Designing a nanobody against a bacterial transcriptional repressor

The site on this bacterial transcriptional repressor mixes acidic side chains, glycine-rich loops with accessible backbone, and a few hydrophobic residues. A binder must replace the water around the polar groups with suitable partners while fitting the nonpolar surface. No experimental measurements underlie what follows: the structures and the binding outcomes are all predictions.

Target sequence: MSAHQTKQRKAITEAIQNAQGPLRPTEIQLIACQNVPRLGIATVYRTINMLLESGEIQAVPIAANDVRYEPTGRGHHHHFLCHSCNKVYDMHGCSGHMSKMIPDGFEMDDHEILIHGKCAACKKAKK

Starting nanobody: EVQLVESGGGVVQPGGSLRLSCVASRISVSRYGMAWYRQTPGNQRDWLATIREDGRLSYADSVKGRFTVSRDNAKNTVYLQMNSLRPEDTALYYCRDHRYGYWGQGTLVTVSS

In silico complex, binder last:
């Protein structure tokens, strides 16, 4: 892997690692371009595939045709989708009451929560 | 808490085969991605193979065609089948879960001529 390709991979990885939530490829491109000017979207997709293969990142399917990317190993967490700006944010914490929602005699192994709404920035900008 | 326990390492001649196991506790191997790595003294852990949450398999170029990752959901176990082993495959082998990022203790593979 060339020095240029190493810089590209580093910029893309850092964009994903430092984000406040899982990112679209176009968001990754925009952030990574701050360190690697003229970074092409095709390179972003190739690098995402390499990072998925190595297990450094994972896909977060928001909808059938809407997949975002975040680092692996972050543990139990959930997501908030802002339907105004279409960004996805990490949600910290868990209610701790999910077991009360399942039928008697059932055992919960895990759960995933996606909340839809409007983020603080979009709420402020609504005016 | 999540625990990952690797086993199946040992001493084998070049050209031989071994099957490594990674038994997971408190995490489902059927729901989350898992990966295999190896490490030689003084070096970083090298990625070898991934089984993604959707079942897709990926391999590093150095092991493609020789190593196969699989899982057994009933035993909550991920396997690494290693064939056509070479002396350069001598290393400590680890599994890692993608949900929490935990590592096992490792299992030693020695390929001696």
């Amino acid at each position: 892997m060339s020095a240029h390709q190493t810089k590209q991979r580093k910029a893309i990885t850092e964009a994903i690692q430092n984000a406040q939530g899982p990112l679209r490829p176009t968001e990754i491109q925009l952030i990574a371009c701050q360190n690697v000017p003229r970074l092409g979207i095709a390179t972003v997709y190739r690098t995402i595939n390499m990072l998925l293969e190595s297990g450094e990142i994972q896909a977060v399917p928001i909808a059938a045709n809407d997949v975002r990317y975040e680092p692996t190993g972050r543990g139990h967490h959930h997501h908030f989708l802002c339907h105004s700006c279409n960004k996805v944010y990490d949600m910290h914490g868990c209610s701790g009451h999910m077991s009360k929602m399942i039928p008697d005699g059932f055992e919960m192994d895990d759960h995933e929560i996606l909340i839809h709404g409007k983020c603080a920035a979009c709420k402020k900008a609504k005016k | 808490e999540v625990q990952l326990v690797e086993s199946g390492g040992g001493v084998v001649q070049p050209g031989g085969s071994l099957r490594l196991s990674c038994v997971a506790s408190r995490i489902s191997v059927s729901r989350y991605g898992m990966a295999w790595y190896r490490q030689t003294p003084g070096n970083q852990r090298d990625w070898l193979a991934t089984i993604r949450e959707d079942g897709r398999l990926s391999y590093a170029d150095s092991v493609k065609g020789r190593f196969t990752v699989s899982r057994d959901n009933a035993k909550n176990t991920v396997y690494l089948q290693m064939n056509s082993l070479r002396p350069e495959d001598t290393a400590l082998y680890y599994c890692r879960d993608h949900r929490y990022g935990y590592w096992g203790q490792g299992t030693l593979v020695t390929v001696s001529s």

Numbering runs sequentially along each chain, without an antibody scheme. All mutations are in the nanobody, and each mutant is compared with the working design, the best so far.

1. Arg31→Gly in CDR1 with Arg99→Tyr in CDR3 is predicted to impair binding severely. No reliable pose emerges. Arg31 only grazes target Glu112, whereas Arg99 forms a salt bridge with target Asp110 and hydrogen bonds to His76 and the Gly75 backbone. Tyrosine cannot supply that charge, making position 99 the likelier cause.

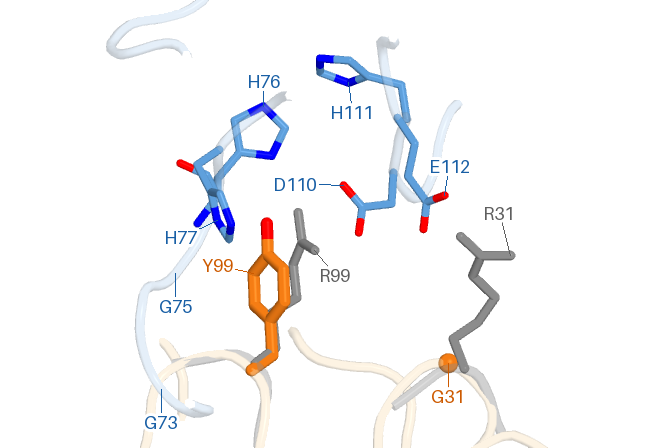
Arg31→Gly and Arg99→Tyr overlaid on the earlier pose near target His76, Asp110 and Glu112, with old side chains gray, new ones orange and target residues blue. These views use one predicted model apiece and draw its polar contacts as dashes; the text follows the consensus of the predictions, so the two can differ.

2. With Tyr32→His in CDR1 and Ser58→Gly in CDR2, computed binding goes up. Histidine keeps the hydrogen bond to target Asp110, while glycine gives up most of serine's packing against target Glu53. These contacts do not explain the gain. This mutant becomes the working design.

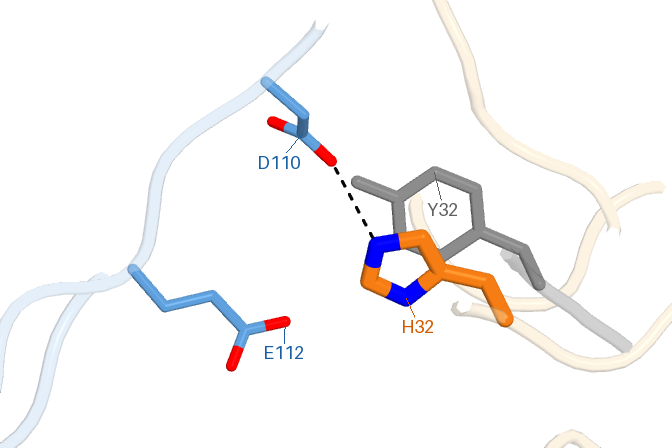
Tyr32→His beside target Asp110 and Glu112.

3. His32→Lys with His98→Asn in CDR3 is computed to be unfavorable. Lysine makes a salt bridge with target Asp110. Asparagine keeps the contacts with target Thr72 and Gly73 but leaves Gly55. Nearby, Arg99 gains a salt bridge to target Glu112 and loses backbone hydrogen bonds to Arg74 and Gly75. Added ion pairs apparently need not compensate for an altered loop fit.

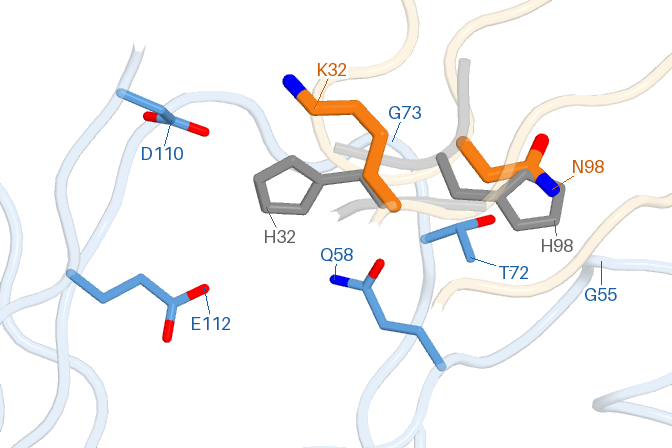
His32→Lys and His98→Asn among target Gly55, Thr72, Gly73 and Asp110.

4. For Tyr59→Arg in CDR2 with His98→Lys, predicted affinity decreases sharply. The complex cannot be modelled with confidence. Tyr59 has no stable target contact, while His98 lies against target Gly55 and Thr72. A flexible cation may suit that uncharged spot poorly, but either mutation could be responsible.

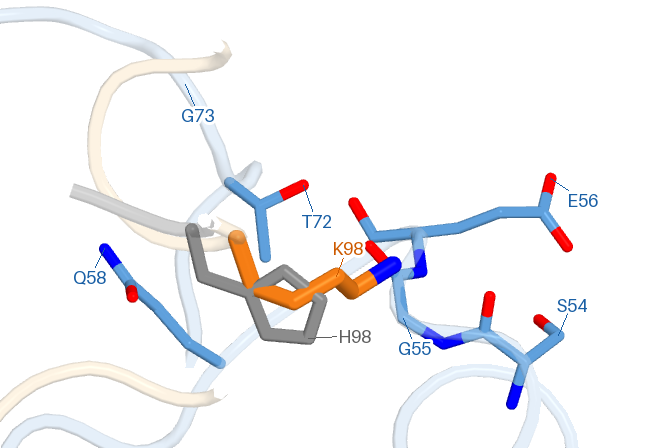
His98→Lys overlaid on the earlier pose near target Gly55, Thr72 and Gly73.

5. Arg96→Ser and Arg99→Gln, both in CDR3, are predicted to be very damaging. No dependable pose remains. Arg96 hydrogen-bonds to target Thr72, and Arg99 now links target Arg74, Gly75, His76, Asp110 and His111. Shorter, neutral side chains probably cannot sustain this network.

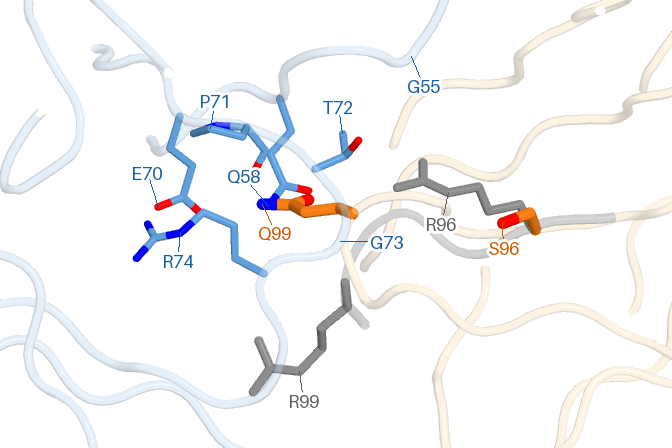
Arg96→Ser and Arg99→Gln overlaid on the earlier pose near target Thr72, Gly73 and Arg74.

6. Computed binding goes far down with Arg99→Lys and Gly101→Asp in CDR3. The pose becomes uncertain. Lysine keeps the charge that pairs with target Asp110 but lacks arginine's broad array of hydrogen-bond donors. Alternatively, aspartate may be ill suited where Gly101 just brushes target Gly73.

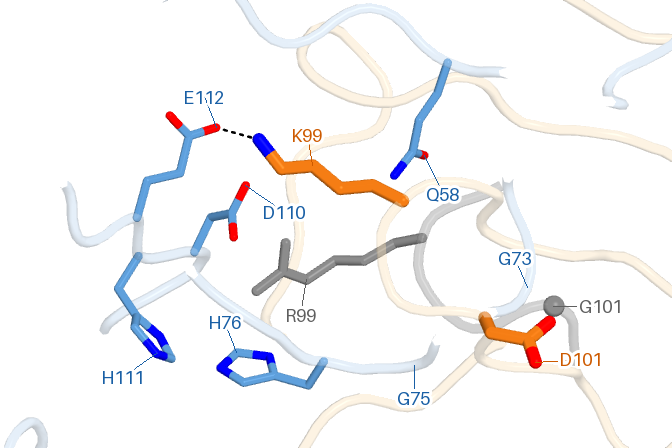
Arg99→Lys and Gly101→Asp near target Gly73, His76 and Asp110.

7. Arg52→Tyr in CDR2 with Tyr100→Leu in CDR3 is computed to be strongly unfavorable. No convincing complex forms in the model. Arg52 rests on target Leu52, and Tyr100 on target Gly75 and His76. Branched leucine may replace a flat ring poorly against this loop, though the new tyrosine could also interfere.

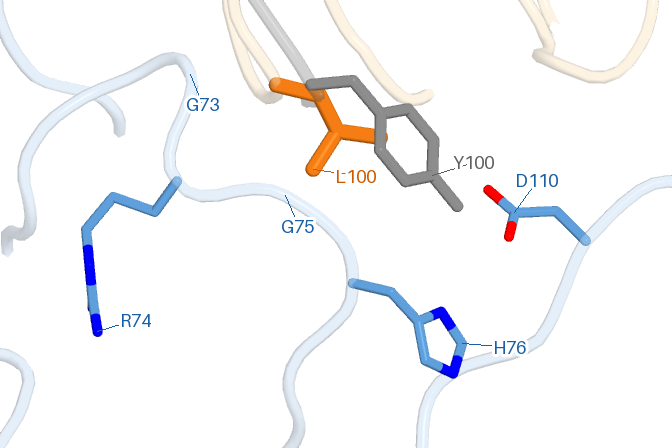
Tyr100→Leu overlaid on the earlier pose near target Gly75 and His76.

8. Tyr100→Ser with Gly101→Tyr is predicted to impair binding greatly. The binder has no well-defined placement. Serine removes the ring covering target Gly75 and His76, and a ring one position later, where glycine skims target Gly73, is apparently no substitute.

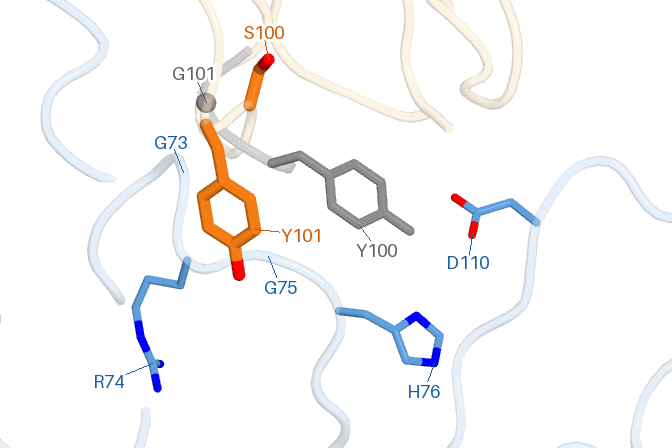
Tyr100→Ser and Gly101→Tyr overlaid on the earlier pose near target Gly73, Gly75 and His76.

9. With Gly58→Arg and His98→Leu, predicted affinity decreases steeply. No trustworthy pose shows the new contacts. Arginine adds considerable bulk where glycine grazes target Glu53, and leucine removes the polar ring lying on target Gly55 and Thr72. This mutant alone cannot separate the effects.

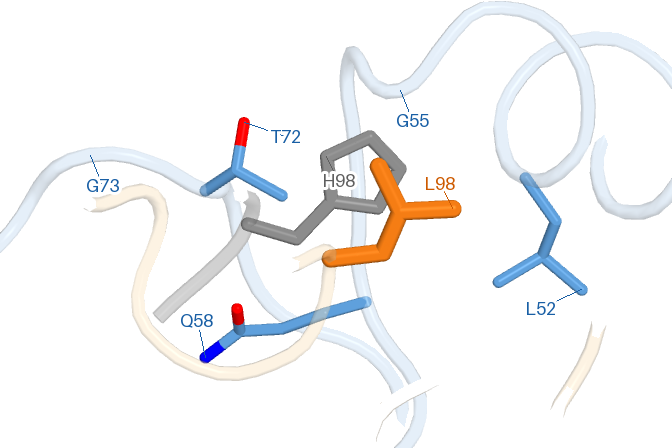
His98→Leu near target Gly55, Thr72 and Gly73.

10. Arg52→Lys with Tyr100→Asn is predicted to be highly damaging. The pose is again unresolved. Lysine preserves charge and much of the length next to target Leu52, so the more suspect change is the loss of aromatic surface over target Gly75 and His76.

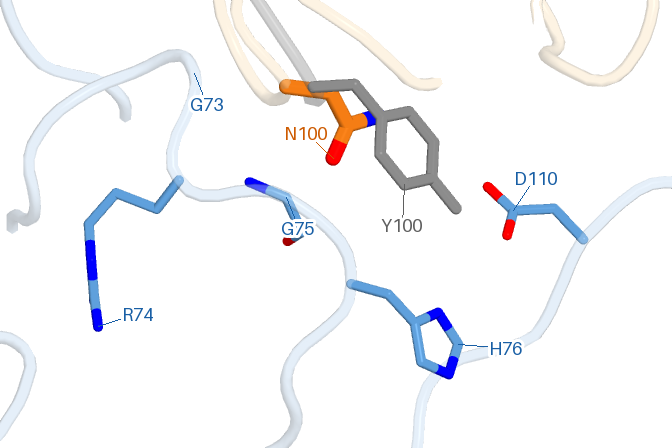
Tyr100→Asn overlaid on the earlier pose near target Gly75 and His76.

11. Glu53→Pro in CDR2 with His98→Leu is predicted to be tolerated, with essentially no change. Proline loses a faint contact with target Ala59. Leucine reproduces histidine's packing on target Gly55 and Thr72 and its backbone hydrogen bond to Gly73, which casts suspicion on Arg58 in mutant 9. Other contacts are traded, and the working design stays.

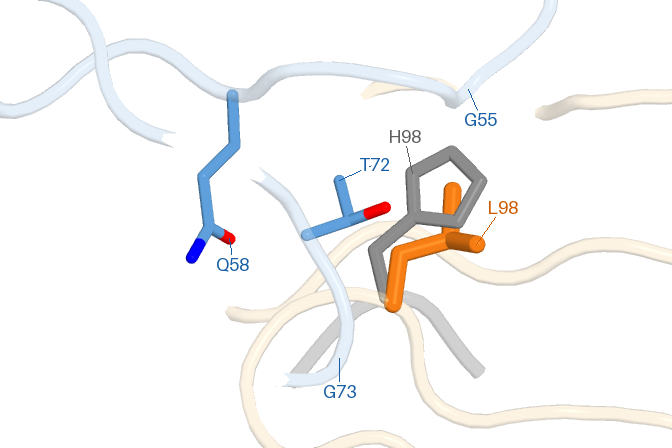
His98→Leu with target Gly55, Gln58, Thr72 and Gly73.

12. Computed binding goes down with Arg52→Lys and Gly58→Ala. Lysine hydrogen-bonds to the backbone of target Leu52 and alanine packs against target Glu53, but Tyr100 loses its packing on target His76, which may account for the decline. Since a pose survives with Lys52, Asn100 looks the larger problem in mutant 10.

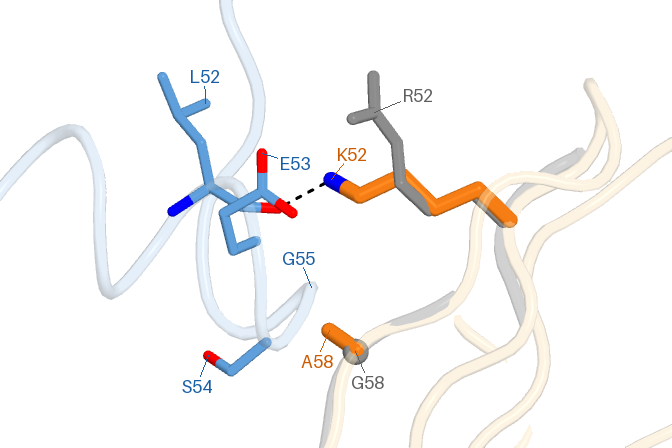
Arg52→Lys and Gly58→Ala near target Leu52 and Glu53, with the old binder overlaid on the new pose.

13. Arg96→Ser with Arg99→Asn is computed to be very unfavorable. As in mutant 5, no reliable pose is found. Serine probably cannot reach target Thr72 as Arg96 does, and asparagine offers neither length nor charge for target Asp110.

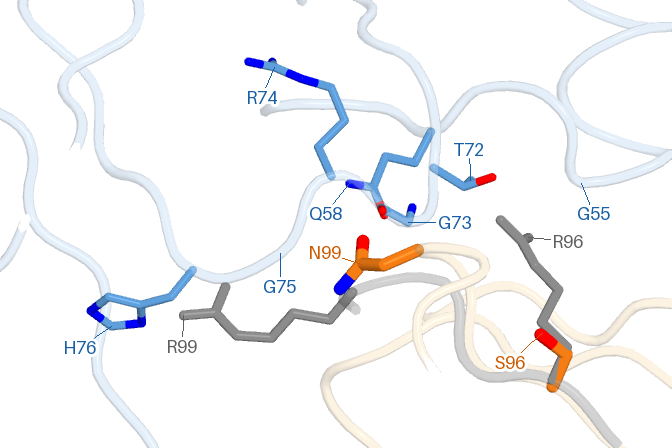
Arg96→Ser and Arg99→Asn overlaid on the earlier pose near target Thr72, Gly75 and His76.

14. For Thr50→Val and Tyr59→Arg, both in CDR2, predicted affinity decreases greatly. The model cannot settle on a pose. Valine matches threonine's shape but lacks the hydroxyl that hydrogen-bonds to the backbone of target Glu53. However, Arg59 also appears in mutant 4 and may disturb the nanobody despite replacing a residue with no lasting target contact.

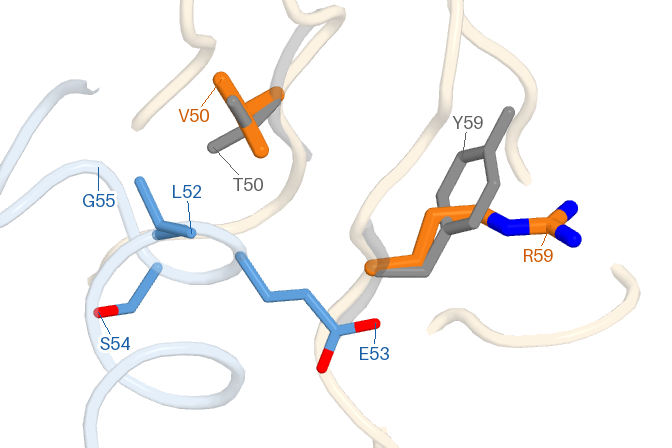
Thr50→Val and Tyr59→Arg overlaid on the earlier pose near target Glu53 and Ser54.

15. Leu57→Thr in CDR2 with His98→Leu is predicted to impair binding. Neither residue at 57 steadily touches the target, and Leu98 again keeps histidine's contacts. Arg99, however, gains contacts with target Gln58 and loses its salt bridge to Asp110. That bridge survives in mutant 11, so its loss may explain the difference.

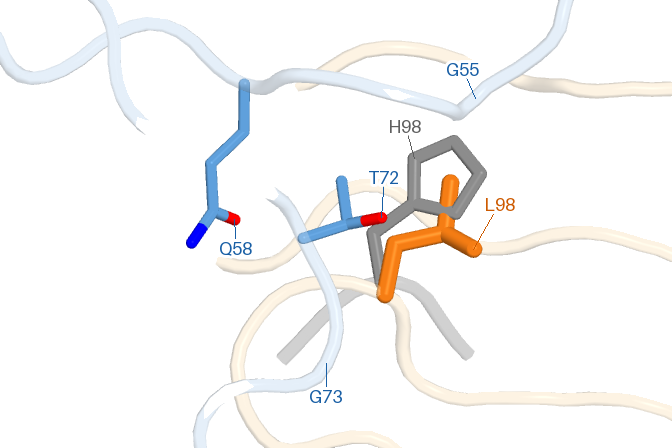
His98→Leu beside target Gly55, Gln58, Thr72 and Gly73.

16. Computed binding goes down drastically with Arg96→Glu and Tyr100→Asn. No credible pose remains. The arginine that hydrogen-bonds to target Thr72 gives way to a negative charge, plausibly unwelcome near an acidic site, and the ring on target Gly75 and His76 is removed again.

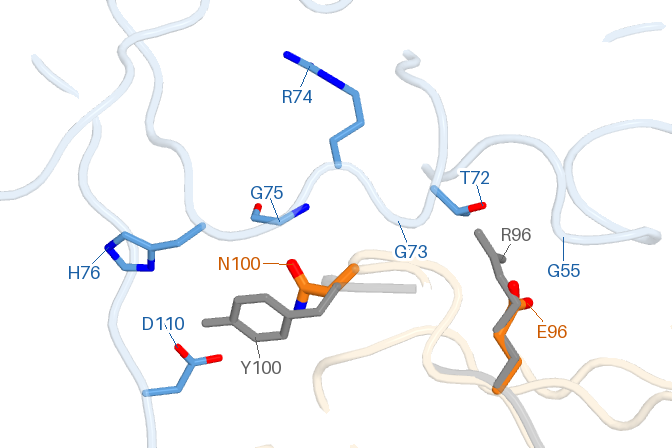
Arg96→Glu and Tyr100→Asn overlaid on the earlier pose near target Thr72, Gly75 and His76.

17. Glu53→Trp with Gly58→Ser is predicted to be advantageous. Where glutamate only brushes target Ala59, tryptophan packs against target Leu52, Ala59 and Val67, and serine restores packing on target Glu53. The pose shifts: Arg52 leaves target Leu52 to hydrogen-bond with Asn49, His98 hydrogen-bonds to the backbone of target Leu52, and Arg96 releases target Thr72. Covering the hydrophobic patch is a plausible source of the gain, though tryptophan is not tested alone. Both mutations are kept.

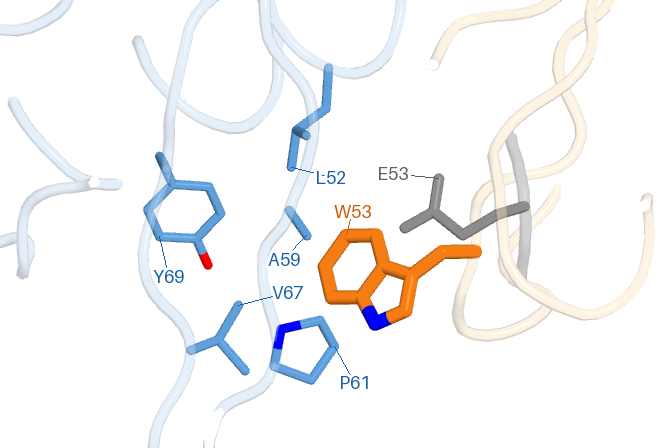
Glu53→Trp against target Leu52, Ala59, Pro61, Val67 and Tyr69.

Mutant 17 is the best design overall. With serine back at 58, it differs from the start only by Tyr32→His and Glu53→Trp. Its predicted binding is far better than the starting design's, and its modelled interface is moderately confident.

Final nanobody: EVQLVESGGGVVQPGGSLRLSCVASRISVSRHGMAWYRQTPGNQRDWLATIRWDGRLSYADSVKGRFTVSRDNAKNTVYLQMNSLRPEDTALYYCRDHRYGYWGQGTLVTVSS

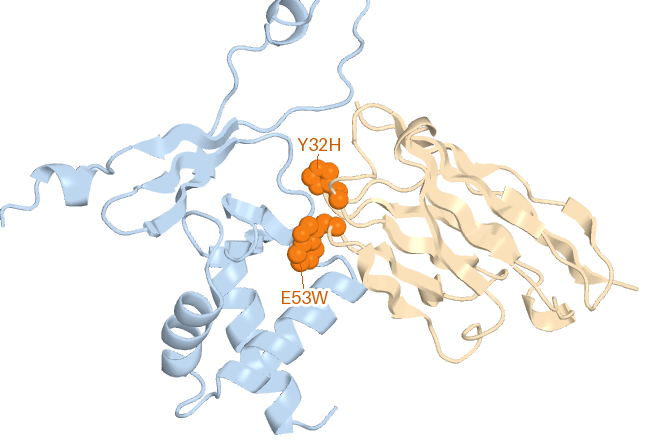
The whole final complex, with the target pale blue, the binder pale orange and side chains that differ from the start as orange spheres.

The predictions favor a binder that combines a polar CDR3 network with hydrophobic packing from CDR2. In CDR3, they favor Arg99 pairing with target Asp110 and hydrogen-bonding to nearby backbone, a flat aromatic ring at 100 over target Gly75 and His76, and Arg96 reaching the backbone of target Gly55. Histidine suits position 98, although leucine can fit.

In CDR2, they favor a large aromatic residue at 53 on target Leu52, Ala59 and Val67, and Arg52 hydrogen-bonding to target Asn49. Thr50's hydroxyl, a small residue at 58 and framework Trp47 gather around target Glu53. In CDR1, Arg31 pairs with target Glu112, and His32 is retained without a clear final contact.

The predictions argue against replacing Arg96, Arg99 or Tyr100, enlarging Gly101, placing arginine at 58 or 59, and assuming that an extra salt bridge will help. Because every mutant carries two mutations, these preferences for individual positions remain inferences.